Side-chain changes in a nanobody directed at a Bacteroidota arsenate reductase

The nanobody covered a surface of arsenate reductase (glutaredoxin) from Bacteroidota where a strand runs through an asparagine-bearing loop into a glutamate-rich helix, placing hydrophobic and polar side chains close together. All structures and outcomes described here were computed from models of the interface, and none was measured.

The target sequence was: MMIQILHNNRCSKSRCALQYLENEHIAHQVIPYLENPLNKEELRELINKLGITPEALVRKNEAVYKEHYQDKTFSDEEWISILTENPILIERPIVIKGNKAVIGRPLETVVELLKA

The starting nanobody sequence was: QVQLVESGGGVVQTGDSLMLSCTVSGHSVGNFHAGWFRQTPRKQREFVAAIFKNPSNTIYGNSVKGRFTVSRDNAKNMVYLRMNSLKPEDTAVYFCAVFNFILINFDDSSGNFYWGQGTQVTVSS

Computed backbone of the complex, before any changes:
């Protein structure tokens, strides 16, 4: 199964995870989720693979969060809609291997996923 | 309703190049991600290449990376696959597709692929 990484080149943690994949010669696809957002079905399945709530995936230090979503309560489905409309809010990197995925913070989570 | 028609398939020799075209009608191709898949009689349909709505973003299957190039022309409603350095292993029916997801290997039981009928590519040794 091909490894997929949701990568943001402006994020040091994301660059670190990508570099690990390259240094280890692990075949992978870089998923350009910022320019081409995941749809809702994709995001639901990704969140299931991660084993977290949709809200746990949200980057709360982003301007769009603070301006539009801070101090409000949303259902899981509403969070999924918000994340599809605002891909910058999705925590990165995310590494997907088959039916499992991890947020690569710290890098050791990626190492453990790929060795399991 | 969206229709896709592939053309440009044929019989070629090992090492040759070939260009496949996909004409999209019924909707603007710009509203979709687009890609190419291929199938042999004994195997499941294999991902070949995708070009996203943002066309600077492309991804390739490992077996074709470096040899194949996917492109699109939204004004003409066309998707293309340039195939260089063809090998007998590239022999397959090639399908054009449009879709709304970016995780190509994702299991999506409700999947929104629109498929063409396919065009045969045969690479002789």

Residues were numbered sequentially along each chain, without an antibody numbering scheme. Initially, the binder's CDR2 loop lay against target Pro32 and Asn36, while CDR3 reached target Ile31, Leu38, Glu42 and Ile96. Each variant was compared with its parent sequence, the best design at that point.

The first variant had tyrosine in place of Phe52, a CDR2 residue resting against target Pro32 and Asn36. The predicted outcome was a strongly destabilized complex. Tyrosine kept both partners, so the contacts did not explain the loss, although its hydroxyl may have been costly to bury.

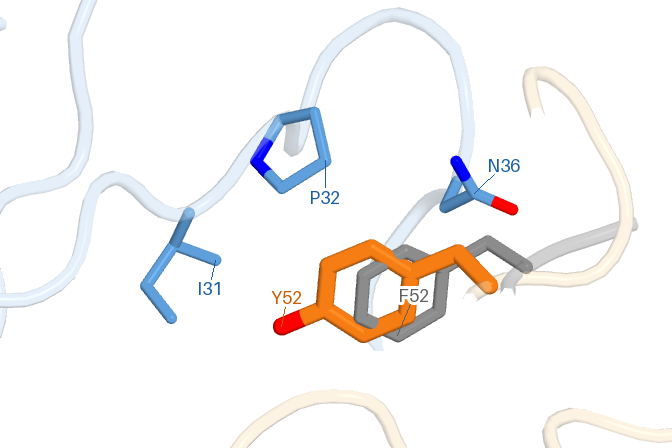
Tyrosine (orange) in place of binder Phe52 (gray), with target Ile31, Pro32 and Asn36 in blue. Each close-up shows one of several predicted models, with close polar atoms joined by dashes; the description keeps to bonds found in a majority of the models.

Phenylalanine was tried in place of Leu103 in CDR3. The leucine lay against target Ile31, Glu42 and Ile96, and its backbone hydrogen-bonded to that glutamate. Predicted binding was sharply down. The variant could not be placed reliably on the target, possibly because a rigid ring did not fit the space occupied by a branched side chain.

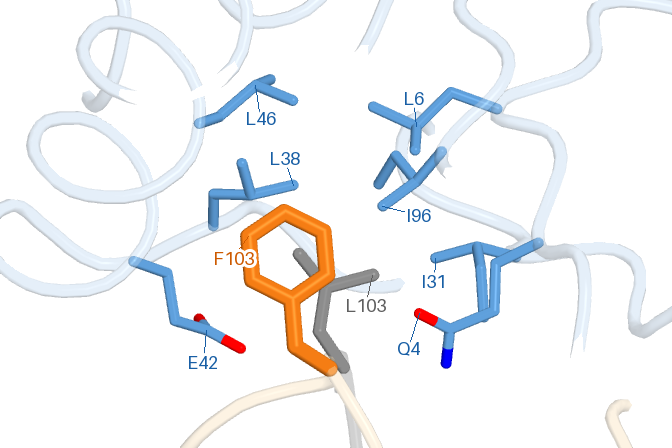
Phenylalanine in place of binder Leu103, with target Ile31, Leu38, Glu42 and Ile96.

Another CDR3 change put tyrosine in place of Asn100, whose backbone hydrogen-bonded to target Asn39. In the model, this made for a worse binder. Tyrosine only grazed target Asn39 and Glu42, and the hydrogen bond was gone, suggesting that the larger side chain had displaced the backbone.

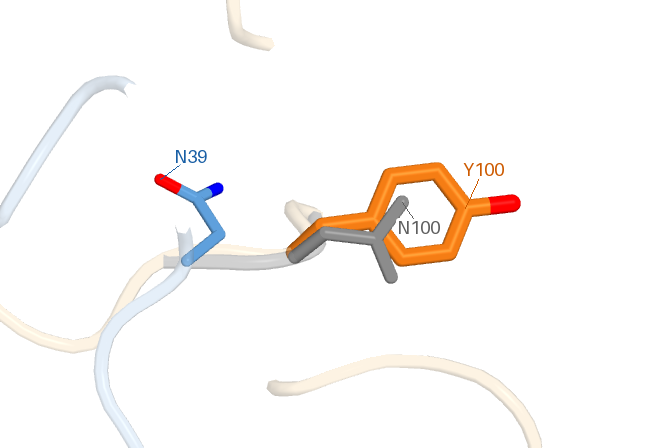
Tyrosine in place of binder Asn100, with target Asn39.

The starting sequence next received glycine in place of Pro55, a CDR2 residue with no persistent target contact. This variant was predicted to be a stronger binder and became the parent sequence. Glycine made no lasting contact either, but binder Asn54 gained a hydrogen bond to the backbone of target Glu35, and the backbone of binder Ile104 gained one to target Gln4. Binder Asn57 lost its bond to target Asn36. Proline restricts backbone angles, so its removal may have let CDR2 settle more favorably against the target loop.

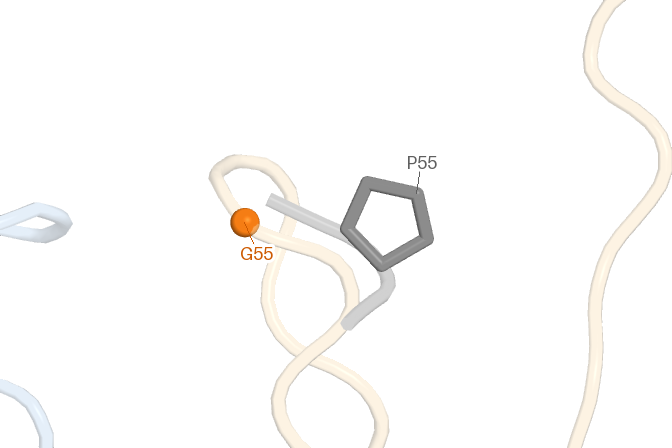
Glycine in place of binder Pro55, with the earlier binder laid onto the new pose and no target residue close enough to draw.

Asparagine in place of Lys53 was combined with tyrosine in place of Phe101. In the parent sequence, the lysine brushed target Asn36 and the phenylalanine lay against target Glu42. The pair was predicted to reduce affinity greatly. No dependable binding arrangement emerged, and the loss could not be assigned to either change.

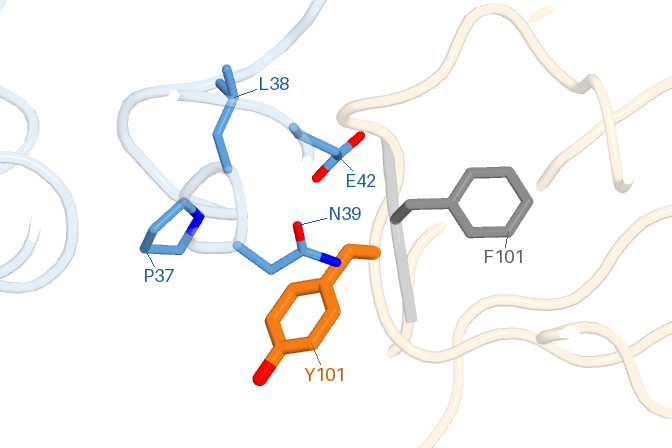
Tyrosine in place of binder Phe101, overlaid on the earlier pose, with target Pro37, Leu38, Asn39 and Glu42.

Lysine was put in place of Leu103, which now contacted target Leu38 as well as Ile31, Glu42 and Ile96. The computed outcome was a severely destabilized complex, with no reliable position for the binder. Burying a charged amine among hydrophobic side chains probably cost more than any attraction to the nearby glutamate could repay.

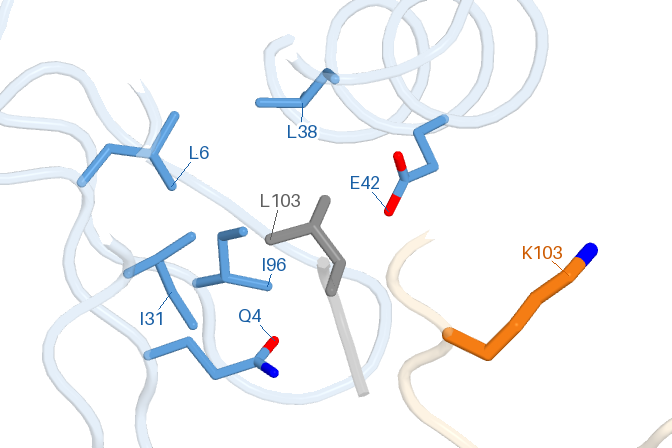
Lysine in place of binder Leu103, overlaid on the earlier pose, with target Ile31, Leu38, Glu42 and Ile96.

The next variant had aspartate in place of Asn105 and arginine in place of Phe106, both in CDR3. The asparagine only skimmed target Lys49, and the phenylalanine, initially against target Glu42 and Glu45, had no consistent contact in the parent sequence. Predicted binding was up, and both changes were carried forward alongside Gly55. Binder Asp105 hydrogen-bonded to the backbone of target Met2, while Arg106 formed salt bridges with target Glu41 and Glu45. Binder Asn57 also gained a hydrogen bond to target Glu35, and framework Asn62 came against target Ala27. A positive charge facing the acidic helix was a plausible source of the gain, but neither change was tested alone.

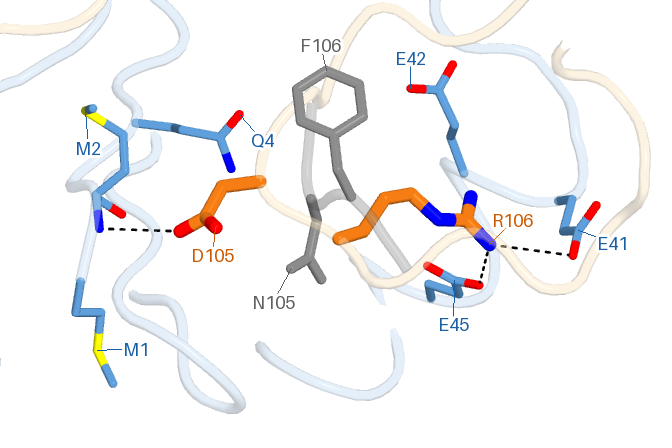
Aspartate and arginine in place of binder Asn105 and Phe106, with the earlier binder laid onto the new pose beside target Met2, Glu41 and Glu45.

Histidine in place of Lys53 was then paired with asparagine in place of Ile102. The lysine made slight contact with target Asn36, whereas the isoleucine nestled among target Ile31, Tyr33, Asn36 and Leu38 and bonded through its backbone to target Glu42. These changes made for a far worse predicted binder, whose placement was uncertain. A polar amide probably suited the isoleucine's largely hydrophobic surroundings poorly, although the histidine may also have contributed.

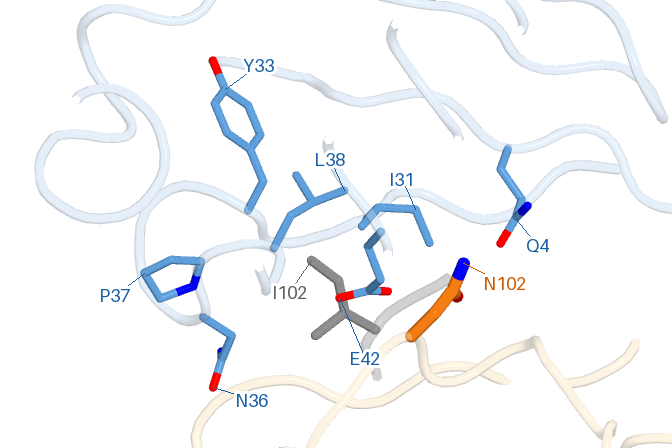
Asparagine in place of binder Ile102, overlaid on the earlier pose, with target Ile31, Tyr33, Asn36 and Leu38.

Tyrosine in place of Phe52 was tried on the updated parent sequence, where the ring still lay against target Pro32 and Asn36. The variant was modelled as a much weaker binder. Tyrosine retained those contacts, but hydrogen bonds were lost from binder Asn54 to target Asn36 and from the binder's Asn100 backbone to target Asn39. Similar outcomes in two backgrounds suggested that this site accommodated the added hydroxyl poorly.

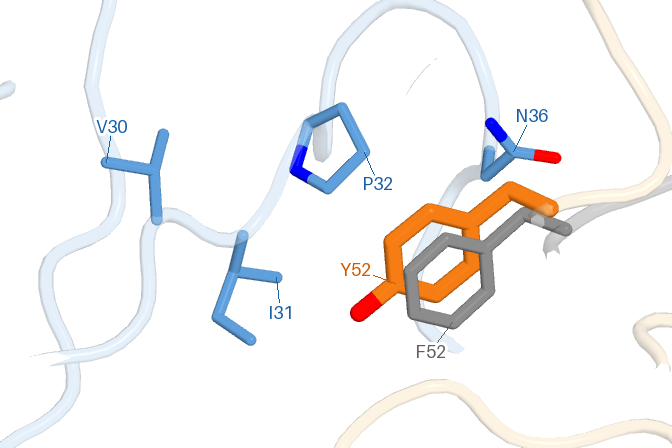
Tyrosine in place of binder Phe52, with target Val30, Ile31, Pro32 and Asn36.

Serine in place of Asn57 came together with asparagine in place of Phe101. Binder Asn57 had rested on target Pro32 and hydrogen-bonded to target Glu35, and the phenylalanine had covered target Glu42. The combination was predicted to reduce affinity steeply and gave no trustworthy pose. Both side chains became smaller, so either could have given up useful contact.

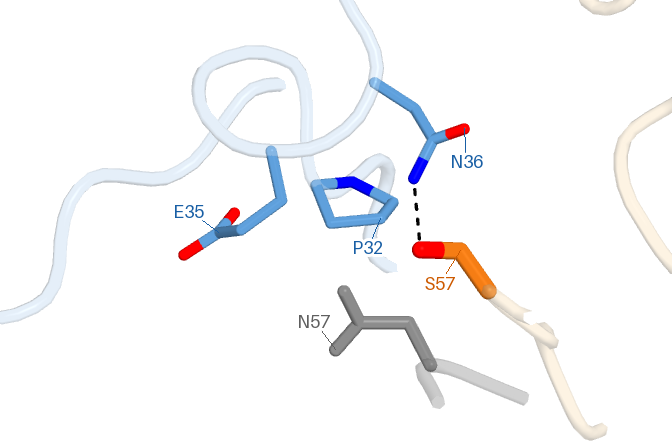
Serine in place of binder Asn57, with target Pro32, Glu35 and Asn36.

Arginine was put in place of Asn100, whose backbone still bonded to target Asn39. The modelled outcome was a greatly destabilized complex. Arginine made only glancing contact with target Asn39 and Glu42, and the backbone bond disappeared, as did the bond from binder Asn54 to target Asn36. As with tyrosine, a large side chain seemed to disturb the local geometry, and nearness to a glutamate did not produce a salt bridge.

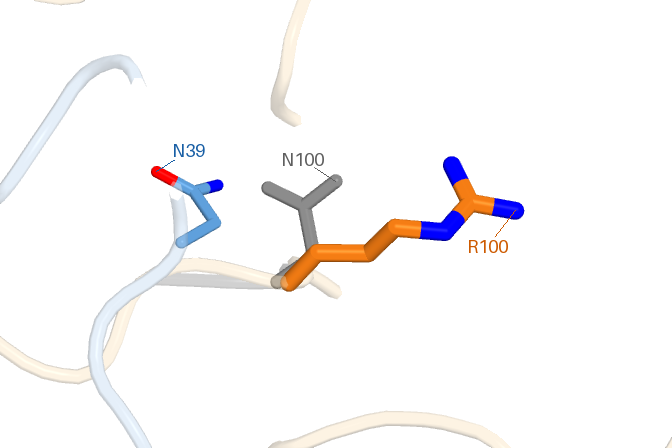
Arginine in place of binder Asn100, with target Asn39.

Serine in place of Asn57 was also combined with glycine in place of Ile104. The asparagine had engaged target Pro32 and Glu35, and the isoleucine's backbone had bonded to target Gln4. Computed binding fell a long way. The binder shifted, leaving the serine in marginal contact with target Pro32 and the glycine with target Gln4. Binder Asn54 and Asn100 lost their bonds to target Asn36 and Asn39, and binder Ile102 left target Tyr33. The disturbance thus involved both loops, though this variant did not reveal which change caused it.

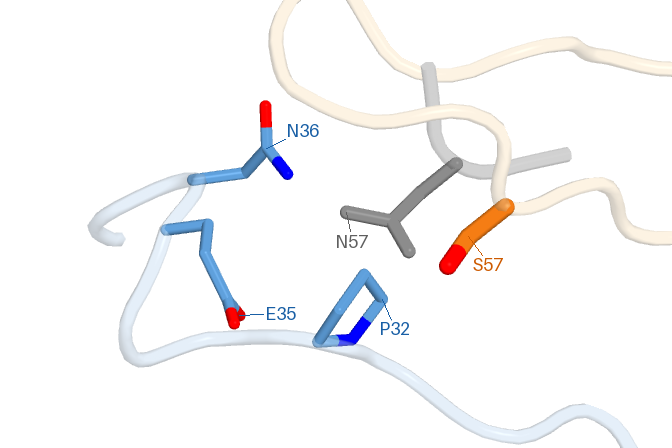
Serine in place of binder Asn57, shown beside target Pro32, Glu35 and Asn36.

Asparagine in place of Phe101 was tested alone, removing the ring that lay on target Glu42. By prediction, it made for a far worse binder, with no well-defined pose. This change could therefore account for the earlier loss when it accompanied Ser57. The ring may have shielded the glutamate's aliphatic stem or supported CDR3 in a way that a small amide could not.

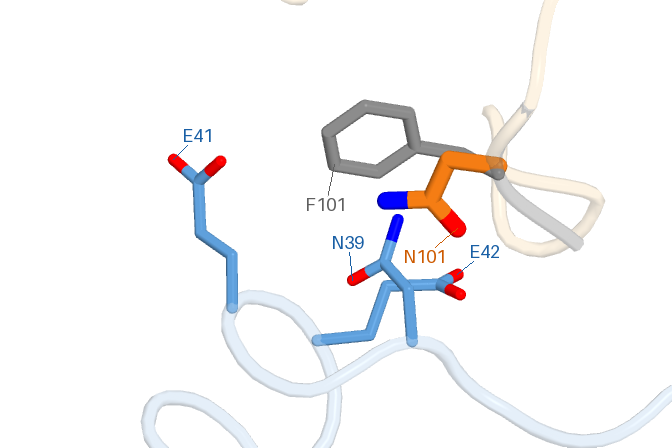
Asparagine in place of binder Phe101, overlaid on the earlier pose, with target Asn39, Glu41 and Glu42.

Glycine was tried in place of Ser56, a CDR2 residue without a regular target partner. The variant was about the same as the parent sequence in predicted binding and was not retained. Glycine also stayed clear of the target. Framework Tyr60 lost its backbone bond to target Gln29, binder Asn62 left target Ala27, and binder Arg106 lost its salt bridge to target Glu41. Those interactions may have contributed little, or their loss may have been offset.

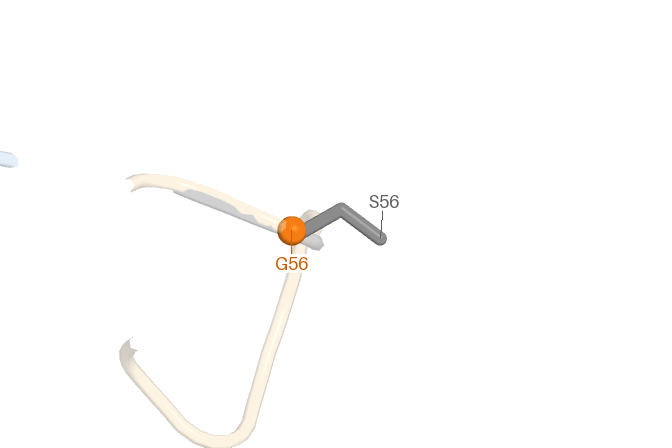
Glycine in place of binder Ser56, with no target residue near enough to draw.

Glutamate in place of Leu103 was paired with isoleucine in place of Asp105. The leucine had sat among target Ile31, Leu38, Glu42 and Ile96, and the aspartate had bonded to the backbone of target Met2. The pair was predicted to reduce affinity drastically, and the binder could not be positioned with confidence. A carboxylate in a hydrophobic site beside target Glu42 was a likely liability, but its effect was inseparable from the removal of the aspartate.

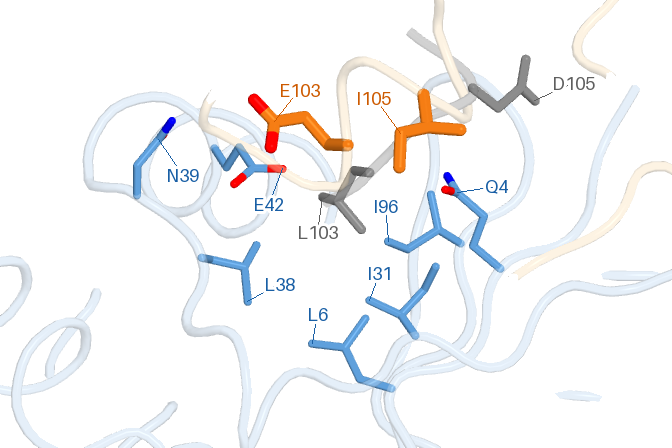
Glutamate and isoleucine in place of binder Leu103 and Asp105, overlaid on the earlier pose, with target Gln4, Ile31, Leu38, Glu42 and Ile96.

Glycine in place of Ile104, whose backbone bonded to target Gln4, was examined by itself. The predicted outcome was a much less stable complex. Glycine scarcely reached that glutamine, and binder Asn54, Asn57 and Asn62 lost interactions with target Asn36, Glu35 and Ala27, respectively. Although isoleucine bound through its backbone, its branched side chain probably held CDR3 in a shape that flexible glycine did not maintain.

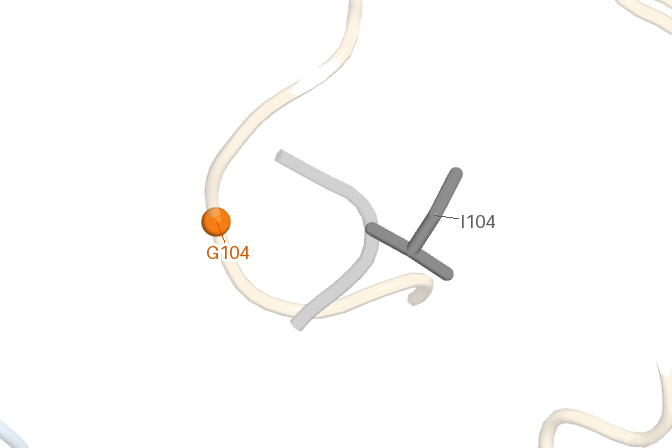
Glycine in place of binder Ile104, with the earlier binder laid onto the new pose and no target residue close enough to draw.

Tryptophan in place of Leu103 was combined with valine in place of Ser110. The leucine had contacted target Ile31, Leu38, Glu42 and Ile96, while the serine only brushed target Glu41. Expected binding was far lower. Tryptophan kept target Ile31, Leu38 and Glu42 and reached Glu45, but lost target Ile96 and the backbone bond to Glu42. Valine made no sustained contact, and binder Asn62 left target Ala27. The indole may have been too bulky to sit as leucine did, consistent with the phenylalanine result, though an effect of valine could not be excluded.

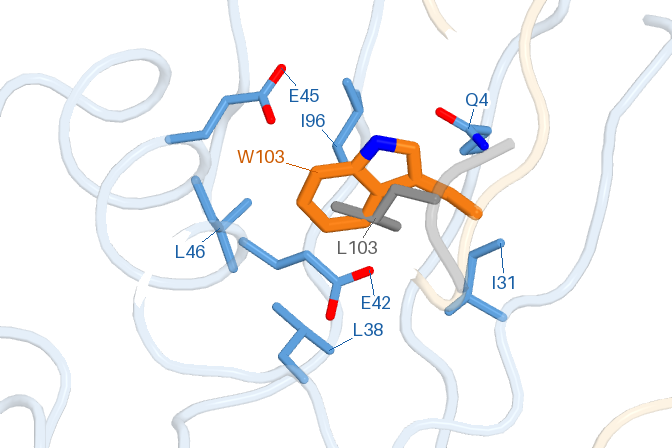
Tryptophan in place of binder Leu103, with target Ile31, Leu38, Glu42, Glu45 and Ile96.

Tryptophan in place of Ile102 was paired with isoleucine in place of Asp105. Binder Ile102 had fitted against target Ile31, Tyr33, Asn36 and Leu38, and the aspartate had bonded to target Met2. The changes made for a much poorer binder in the computation, which found no reliable pose. Crowding by the indole, loss of the aspartate's hydrogen bond, or both could have been responsible.

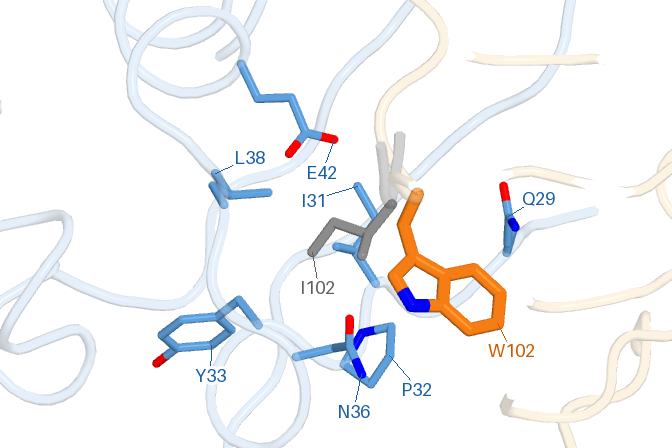
Tryptophan in place of binder Ile102, with target Ile31, Tyr33, Asn36 and Leu38.

The best design overall carried glycine in place of Pro55, aspartate in place of Asn105 and arginine in place of Phe106. It was predicted to bind better than the starting nanobody, and its interface was modelled with moderate confidence.

Its sequence was: QVQLVESGGGVVQTGDSLMLSCTVSGHSVGNFHAGWFRQTPRKQREFVAAIFKNGSNTIYGNSVKGRFTVSRDNAKNMVYLRMNSLKPEDTAVYFCAVFNFILIDRDDSSGNFYWGQGTQVTVSS

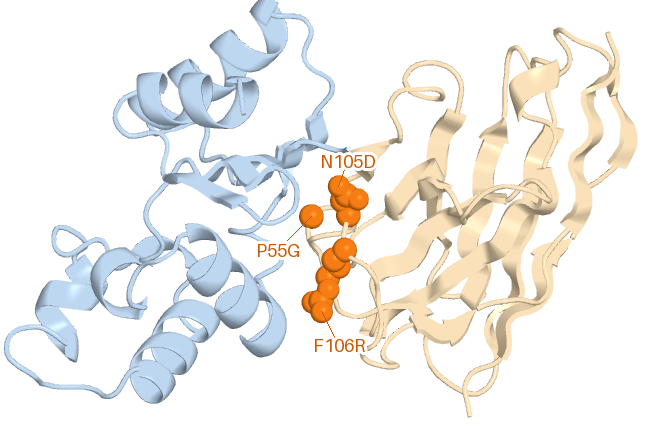
The whole final complex, with the target pale blue, the binder pale orange and the side chains that differ from the start as orange spheres.

Against this target, the predictions favored an interface centered on CDR3, with medium-sized aliphatic side chains at binder positions 102 and 103 covering the patch around target Ile31 and Leu38, and their backbone bonded to target Glu42. On either side, they favored a compact asparagine at 100, phenylalanine at 101 and isoleucine at 104. Aspartate at 105 and arginine at 106 were favored as a pair, meeting the backbone of target Met2 and the acidic helix. In CDR2, they favored phenylalanine at 52 against target Pro32 and Asn36, and glycine at 55, with binder Asn54 and Asn57 supplying hydrogen bonds to the target loop. They argued against tyrosine at 52, large side chains at 100, asparagine at 101, charge or aromatic bulk at 103 and glycine at 104. Polar or bulky replacements at 102 also appeared unfavorable, although that evidence came only from paired changes.